Mutational analysis of an antibody Fv against a membrane fusogenic activity protein

The target, a protein annotated with membrane fusogenic activity, presented a largely helical site on which acidic side chains lay among a few hydrophobic ones. A binder had to cover this surface while offsetting the cost of stripping water from its carboxylates. All structures and binding effects described here were computed, and none was measured.

Target sequence: MDLHVIMRRVHNTFADNGGQDEIRNVVNRLQKACASLQADMKKLESSIDTHMDGQTHDAFIERIEQLEKKRRRIEEKITILKGTVN

Starting Fv: VH: EVQLVESGGGLVQPGRSLRLSCTASGFMLHIFPMSWVRQAPGKGLEWVAEINTESNGGHTEYAESVKGRFTISRDDSKSIVYLQMNSLRTEDTALYYCTRVHRYRTRSSERPYRPMRVWGKGTTVTVSS VL: DIQMTQSPSSVSASVGDRVTITCRASQSISNYLNWYQQKPGKAPKLLIYAASSLYSGVPSRFSGSGSGTDFTLTISSLQPEDFASYFCQQDYSSPYTFGGGTKVEME

Predicted starting complex, target first:
């Protein structure tokens, strides 16, 4: 699911009196997305230990960095959402 | 964005100690060997030390000029690399860079290549009476 | 330890000139040689790795050649942003030593 779509759903949920259960459900889905990104990064890390040329190594590093950037953005949104459920 | 930020430099007397820190952000530190390179004022670059990843044994290497006095270490959970500098000498006066090493092997190579792709801005250590 | 000797220590050149910098290792290092560029007040940046492989984003006017003990960095047509210091480094055997540097300055 696109992060943009997830954040739009969170905004709509804030307008709803029953919205805390919806926010917790969205947090859970975002946490699963972070776990999936972590698993993908671990697979790429294991591939760095195999033989590859310098260009391929750099491409794998770049992909890992892109996935980590995405994971950190999702973690920031999780933090914001958890702050609103109190 | 990928960044390395060094800190802990300063003015110290010979024989004293300093600990440098290199804070990594925007990437997972644990997958890279890390290194320190220094540059004396108006001089060239001098490789100082390197620490490998824990997955590859966490081995350390040192330049002969610092062996026994300097210790490189890493805390991957905090994304920090350290350089403990003991028994400082005037010839240790330099700007100290932290670097991220891109270690790889090809099918045709017996030894890994180790280019230093990411560099910090450095922290200055001045050892003077 | 492997000693790396760069020459010349400095060169005066004009925009458009072909500039050649050499680096000699005290023993064979195969193709385990990197070239870095450093501008005043800035950290070095990688140009060439594995003696001749151009790093991503580096202009094609930079090239490296050599194997064994003798290596060359060439700038085919010097640009204003290329006035800087250049360092070779071997990554064959620890300690991973640098050359003494070559300063390329405006004539």
């Amino acid at each position: 699911m696109d992060l943009h779509v997830i954040m739009r759903r969170v905004h709509n949920t804030f307008a709803d009196n029953g919205g805390q259960d919806e926010i917790r459900n969205v947090v859970n889905r975002l946490q699963k997305a972070c776990a999936s990104l972590q698993a993908d990064m671990k697979k790429l890390e294991s591939s760095i230990d195999t033989h590859m040329d310098g260009q391929t190594h750099d491409a794998f590093i770049e992909r890992i960095e892109q996935l980590e950037k995405k994971r950190r953005r999702i973690e920031e949104k999780i933090t914001i959402l958890k702050g609103t459920v109190n | 964005e990928v960044q390395l930020v060094e800190s802990g430099g300063g003015l110290v007397q010979p024989g004293r100690s300093l600990r440098l820190s290199c804070t990594a952000s925007g990437f997972m530190l644990h997958i890279f060997p890390m290194s320190w390179v220094r540059q004396a004022p108006g001089k060239g670059l001098e490789w100082v030390a390197e620490i490998n990843t824990e997955s590859n044994g966490g081995h350390t290497e040192y330049a002969e000029s610092v062996k026994g006095r300097f210790t490189i270490s890493r805390d991957d959970s905090k994304s920090i690399v350290y350089l403990q500098m003991n028994s400082l000498r005037t010839e240790d006066t330099a700007l100290y860079y932290c670097t991220r090493v891109h270690r790889y092997r090809t099918r045709s190579s017996e030894r890994p290549y180790r280019p230093m792709r990411v560099w910090g801005k450095g922290t200055t250590v001045t050892v003077s009476s | 330890d492997i000693q790396m000797t760069q020459s010349p220590s400095s060169v005066s050149a004009s925009v458009g000139d072909r500039v050649t910098i050499t680096c000699r290792a005290s023993q064979s290092i195969s193709n385990y040689l990197n070239w870095y560029q450093q501008k005043p007040g800035k950290a070095p940046k990688l140009l060439i790795y594995a003696a001749s492989s151009l790093y991503s984003g580096v202009p094609s006017r930079f090239s490296g050649s050599g194997s064994g003990t003798d290596f060359t960095l060439t700038i085919s047509s010097l640009q204003p942003e290329d006035f800087a210091s250049y360092f070779c480094q071997q990554d064959y055997s620890s300690p991973y030593t640098f050359g003494g540097g070559t300063k390329v300055e405006m004539e």

Numbering is sequential along each chain. At the start, heavy-chain CDR-H1 contacted target Met41, Glu45, Ile61 and Glu68, while CDR-H3 followed the target from His51 to His57 and also reached Glu65. Each variant was made from, and compared with, the current lead.

1. Against the target, heavy-chain Y104N was predicted to make for a worse binder. In CDR-H3, Tyr104 had rested against target Asp53, Gly54 and His57. The variant could not be placed reliably, possibly because a small amide cannot cover the same surface as an aromatic ring. The starting design remained the lead.

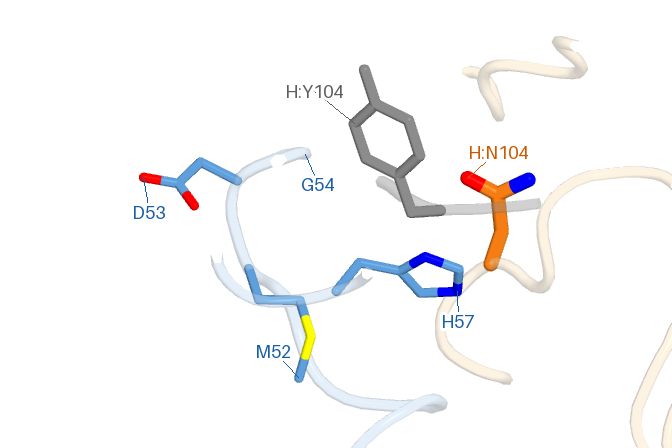
Heavy-chain Y104N overlaid on the earlier pose, with the old side chain gray, the new one orange, and target Met52, Asp53, Gly54 and His57 blue. The close-ups each come from a single predicted structure, whose polar contacts are dashed; the text goes by what most predictions agree on, which may be fewer bonds.

2. Heavy-chain S55K was predicted to improve binding. The CDR-H2 serine had made no persistent contact, whereas the longer, positively charged lysine formed a salt bridge with target Asp49, a plausible source of the gain. Elsewhere in the heavy chain, Phe27 met target Glu65, Met28 left target Met41, and Tyr104 exchanged its contact with target Asp53 for packing and a hydrogen bond with Asp58. This variant became the current lead.

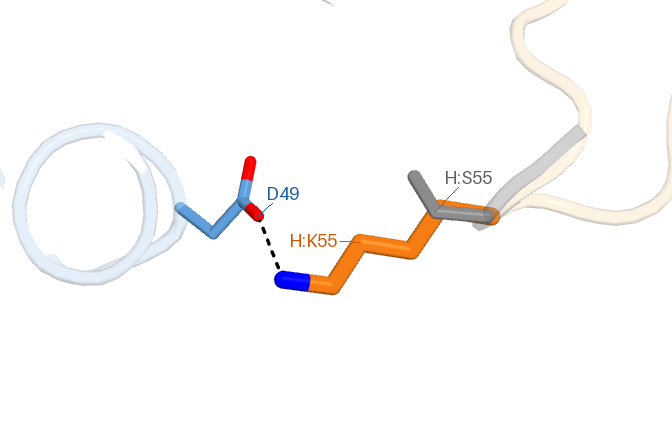
Heavy-chain S55K with target Asp49.

3. Heavy-chain I31E was likely a major setback. In CDR-H1, Ile31 had lain against target Glu45 and Ile64, and no dependable bound model emerged with glutamate. A carboxylate there would presumably be repelled by Glu45 and poorly solvated beside Ile64.

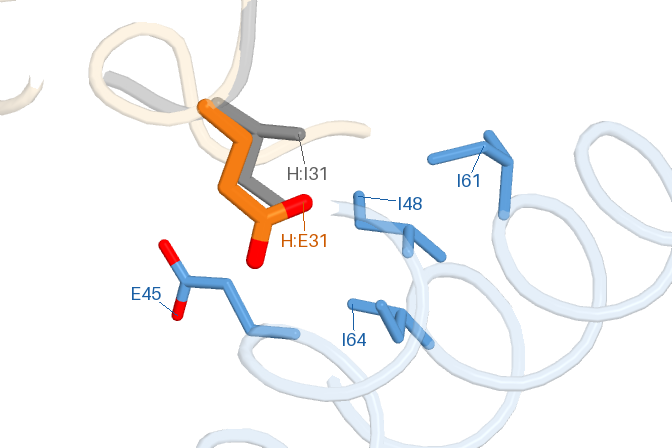
Heavy-chain I31E overlaid on the earlier pose, with target Glu45, Ile48, Ile61 and Ile64.

4. With the current lead as the baseline, heavy-chain I31Y plus P115K sharply lowered predicted affinity. Ile31 had contacted target Glu45 and Ile64, while Pro115 in CDR-H3 had no stable partner. The variant's placement was uncertain. Tyrosine may have been too bulky for the isoleucine site, although this pairing did not separate the two effects.

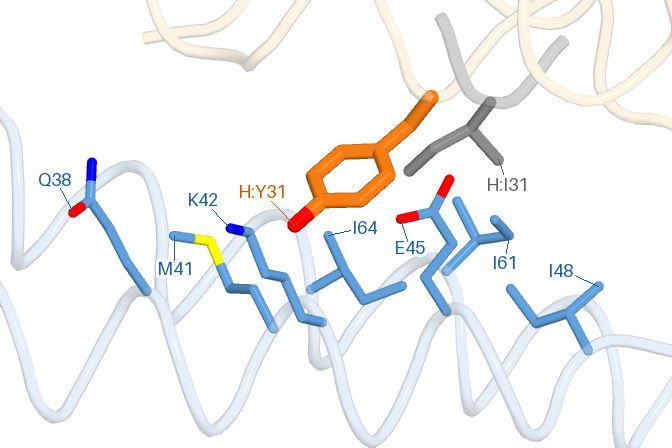
Heavy-chain I31Y with target Gln38, Met41, Lys42, Glu45, Ile48, Ile61 and Ile64.

5. Heavy-chain H30K with H102D was expected, relative to the current lead, to be highly detrimental to binding. His30 in CDR-H1 had hydrogen-bonded to target Glu45, and His102 in CDR-H3 to Asp58 while touching His57. No trustworthy complex was obtained. Aspartate may have repelled Asp58, or lysine may have fitted poorly against Glu45 despite its complementary charge.

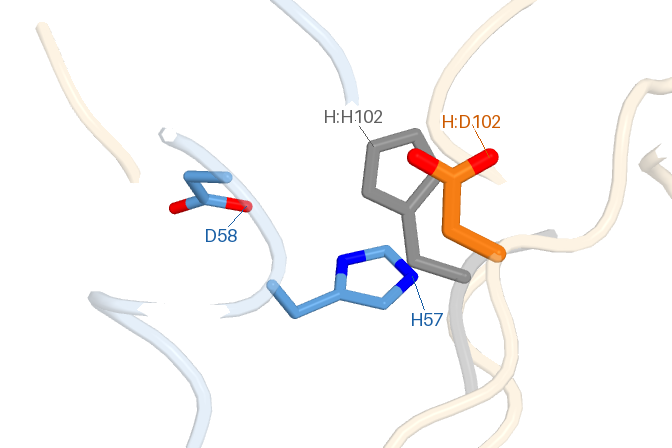
Heavy-chain H102D with target His57 and Asp58.

6. For light-chain Y55K, the prediction in brief was no change. The CDR-L2 tyrosine had hydrogen-bonded to target Asp58, and lysine found no lasting partner. Heavy-chain Arg117 gained a salt bridge to that aspartate, perhaps compensating. The mutation was not kept.

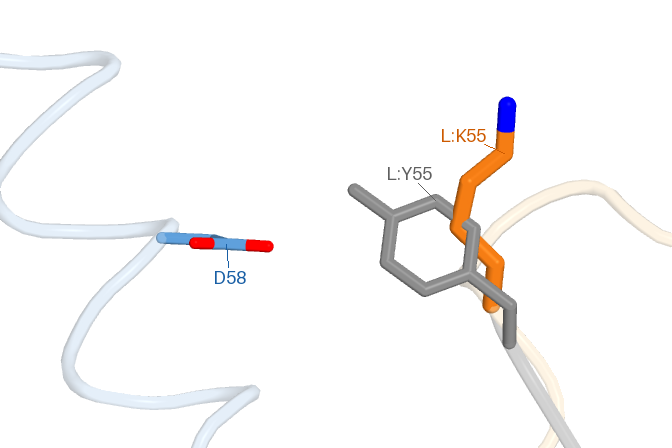
Light-chain Y55K with target Asp58.

7. Heavy-chain G26P with Y104R was computed to make for a much worse binder. Gly26 in CDR-H1 had only grazed target Glu65, whereas Tyr104 had contacted Gly54, His57 and Asp58, hydrogen-bonding to the last. The new binding mode was unresolved. Loss of the ring would agree with variant 1, but proline could also have strained CDR-H1.

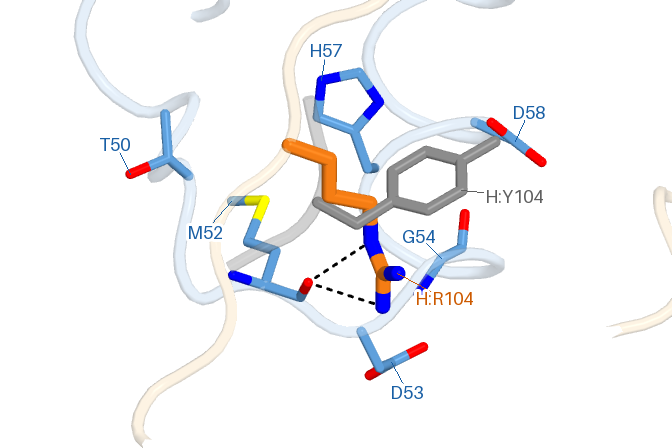
Heavy-chain Y104R with target Thr50, Met52, Asp53, Gly54, His57 and Asp58.

8. Heavy-chain S108D made essentially no difference to predicted binding. Neither residue at this CDR-H3 position engaged the target consistently, which may explain why the acidic site tolerated the added negative charge. Serine was retained.

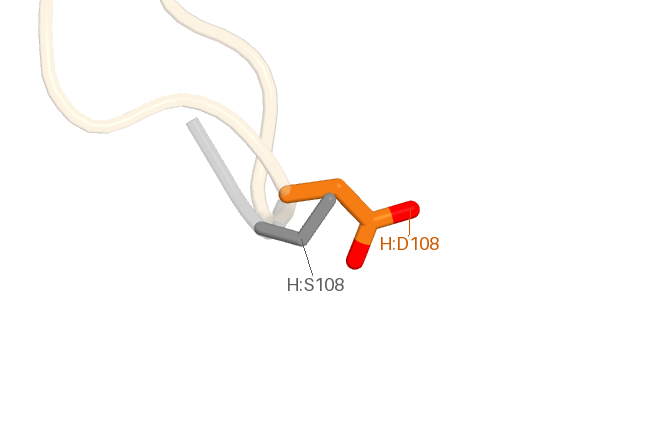
Heavy-chain S108D, with no target residue near enough to be drawn.

9. Heavy-chain P115K with light-chain Y55Q was likely a large improvement. Unlike proline, Lys115 formed a salt bridge with target Asp58, and the glutamine preserved tyrosine's hydrogen bond to the same carboxylate. Light-chain Tyr49 gained a hydrogen bond to the backbone of target Gln55, and heavy-chain His102 and Tyr104 reached target Ile61 and Asp53, respectively. Heavy-chain Phe27 and Met28 left target Glu65 and Glu68, and Tyr104 lost its hydrogen bond to Asp58. The new charge pair offered a plausible explanation, but neither mutation was tested alone. Both entered the current lead.

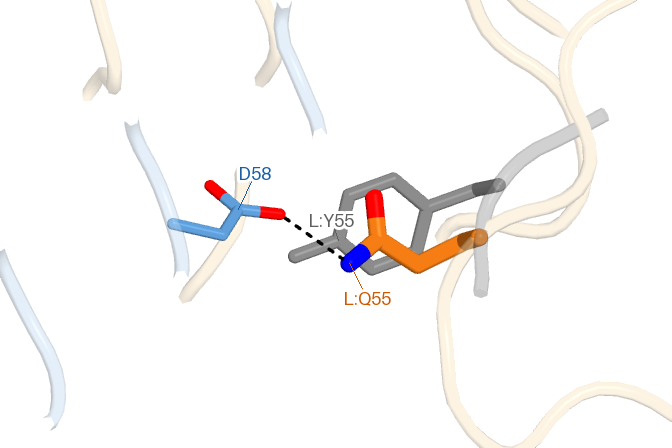
Light-chain Y55Q with target Asp58.

10. Heavy-chain F32L kept computed affinity at the level of the current lead. Both side chains at this CDR-H1 position lay against target Ile61, suggesting that an aliphatic group sufficed. Heavy-chain Phe27 and Met28 regained target Glu65 and Glu68 without net benefit, and phenylalanine was retained.

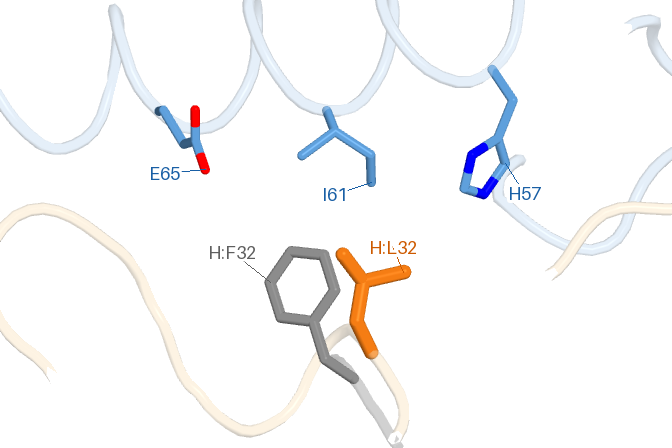
Heavy-chain F32L with target His57, Ile61 and Glu65.

11. Relative to the current lead, heavy-chain M28P was predicted to be beneficial for binding. Methionine had touched target Met41, whereas proline met both Met41 and Ile64. Its compact nonpolar ring may have suited this hydrophobic patch or stiffened CDR-H1. The mutation was carried forward.

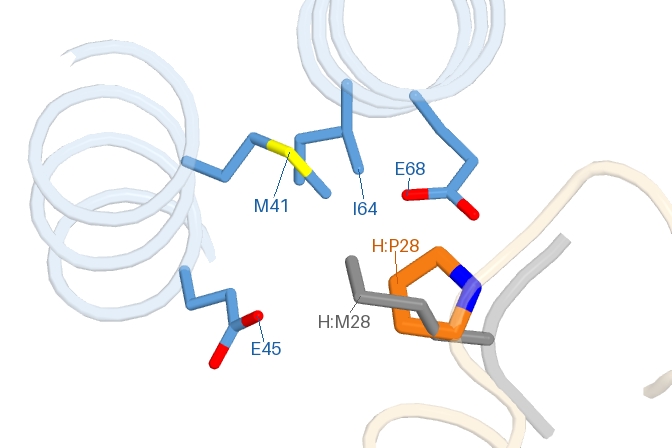
Heavy-chain M28P with target Met41, Glu45, Ile64 and Glu68.

12. For heavy-chain R100H with R107Q, both in CDR-H3, the expected result was far worse binding. Arg100 had formed a salt bridge with target Glu65, and the shorter, mostly neutral histidine held no lasting contact. Gln107 touched target His51 as arginine had. The lost bridge was therefore the likelier cause, though it was not isolated.

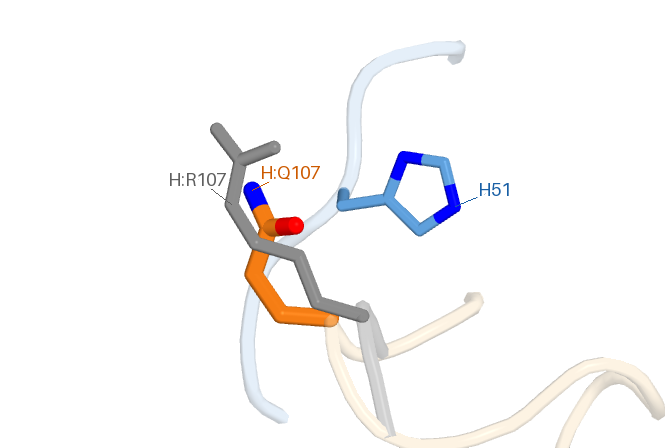
Heavy-chain R107Q with target His51.

13. Heavy-chain I31H with R105Y was expected to make for a far poorer binder. Ile31 had nestled among target Glu45, Ile48 and Ile64, and Arg105 in CDR-H3 had shared a backbone hydrogen bond with Met52. No reliable pose was found. A polar ring in the isoleucine site was a reasonable suspect, in line with variants 3 and 4, but Tyr105 may have contributed.

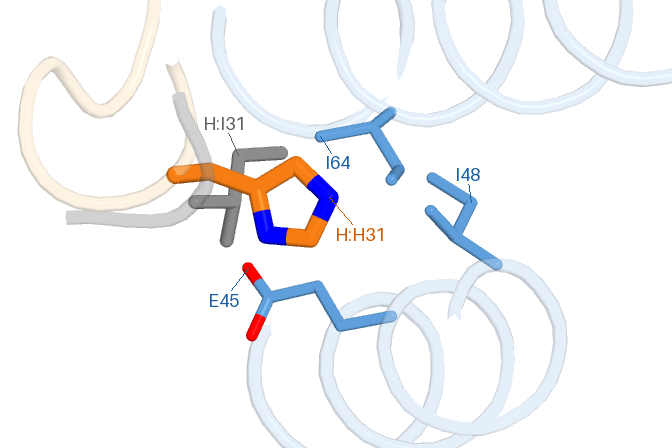
Heavy-chain I31H with target Glu45, Ile48 and Ile64.

14. Heavy-chain H102L was predicted to impair binding severely. Leucine preserved the packing against target His57 and Ile61 but could not hydrogen-bond to Asp58. Heavy-chain Pro28 also left target Met41, and heavy-chain Lys55 lost its bridge to Asp49. New links from heavy-chain Lys115 to the target Gly54 backbone and from Arg117 to target Glu62 apparently did not compensate. Packing alone thus seemed insufficient at position 102.

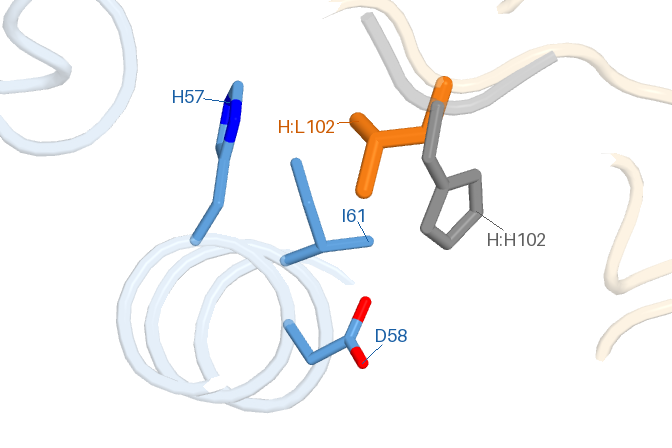
Heavy-chain H102L with target His57, Asp58 and Ile61.

15. Heavy-chain Y104F was likely neutral. Phenylalanine covered target Asp53, Gly54 and His57 as tyrosine had, implying that in this lead the ring mattered more than the hydroxyl. Tyrosine was retained.

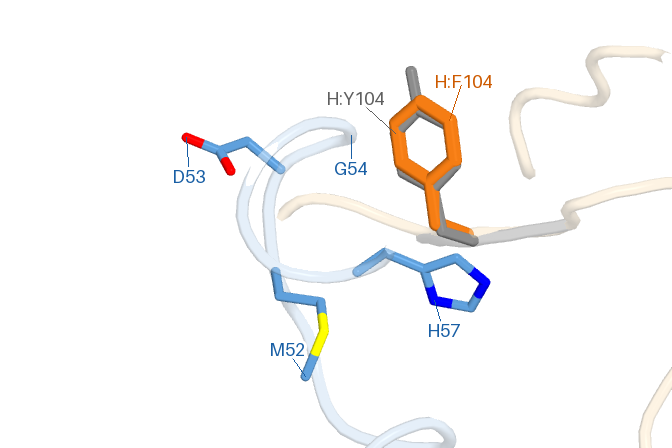
Heavy-chain Y104F with target Met52, Asp53, Gly54 and His57.

16. Heavy-chain R105H left modelled affinity at baseline. The hydrogen bond to target Met52 persisted, presumably because it joined the two backbones and did not require the arginine side chain. The mutation was not adopted.

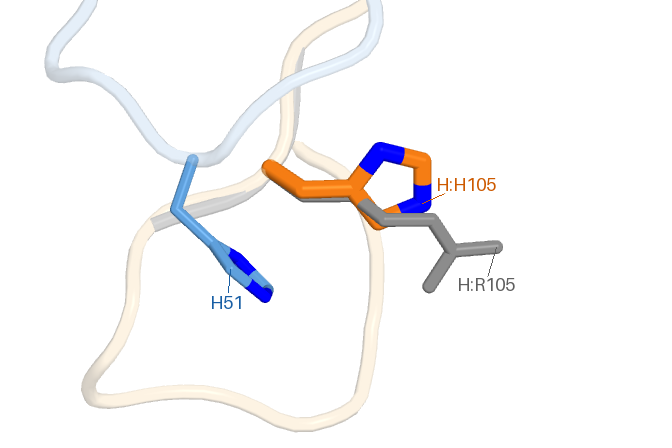
Heavy-chain R105H with target His51.

The best design overall was variant 11, which carried heavy-chain M28P, S55K and P115K and light-chain Y55Q. It had a confidently modelled interface and was predicted to bind far better than the starting Fv.

Final Fv: VH: EVQLVESGGGLVQPGRSLRLSCTASGFPLHIFPMSWVRQAPGKGLEWVAEINTEKNGGHTEYAESVKGRFTISRDDSKSIVYLQMNSLRTEDTALYYCTRVHRYRTRSSERPYRKMRVWGKGTTVTVSS VL: DIQMTQSPSSVSASVGDRVTITCRASQSISNYLNWYQQKPGKAPKLLIYAASSLQSGVPSRFSGSGSGTDFTLTISSLQPEDFASYFCQQDYSSPYTFGGGTKVEME

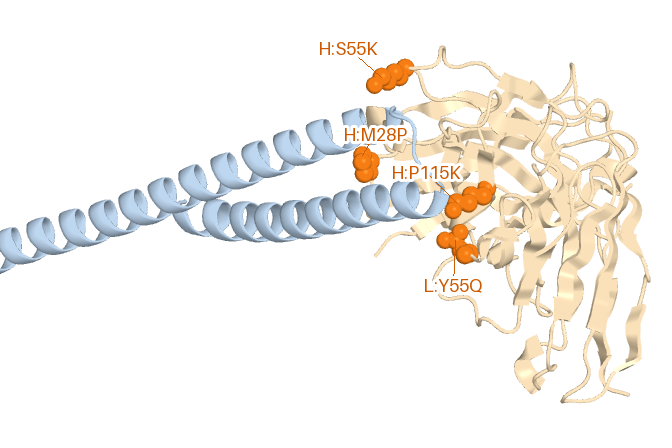
The final complex, with the target pale blue, the binder pale orange, and side chains that differ from the start as orange spheres.

Taken together, the predictions favored cations and hydrogen-bond donors positioned to meet the target's carboxylates. Heavy-chain Lys55 paired with target Asp49, Arg100 with Glu65, and His30 with Glu45. Target Asp58 was surrounded by heavy-chain His102, Lys115 and Arg117 and light-chain Gln55. Positive charge alone was not enough, since lysine at light-chain position 55 brought no gain.

For packing, the predictions favored heavy-chain proline at 28, isoleucine at 31, and phenylalanine or leucine at 32, which together covered target Met41, Ile48, Ile61 and Ile64. They also favored an aromatic ring at heavy-chain 104, whereas position 105 accepted histidine and 108 accepted aspartate. The heavy-chain changes to avoid were an acid at 31, a purely nonpolar side chain at 102 and loss of the ring at 104. On the weaker evidence of paired mutations, aromatic residues at 31 and removal of Arg100 were also disfavored.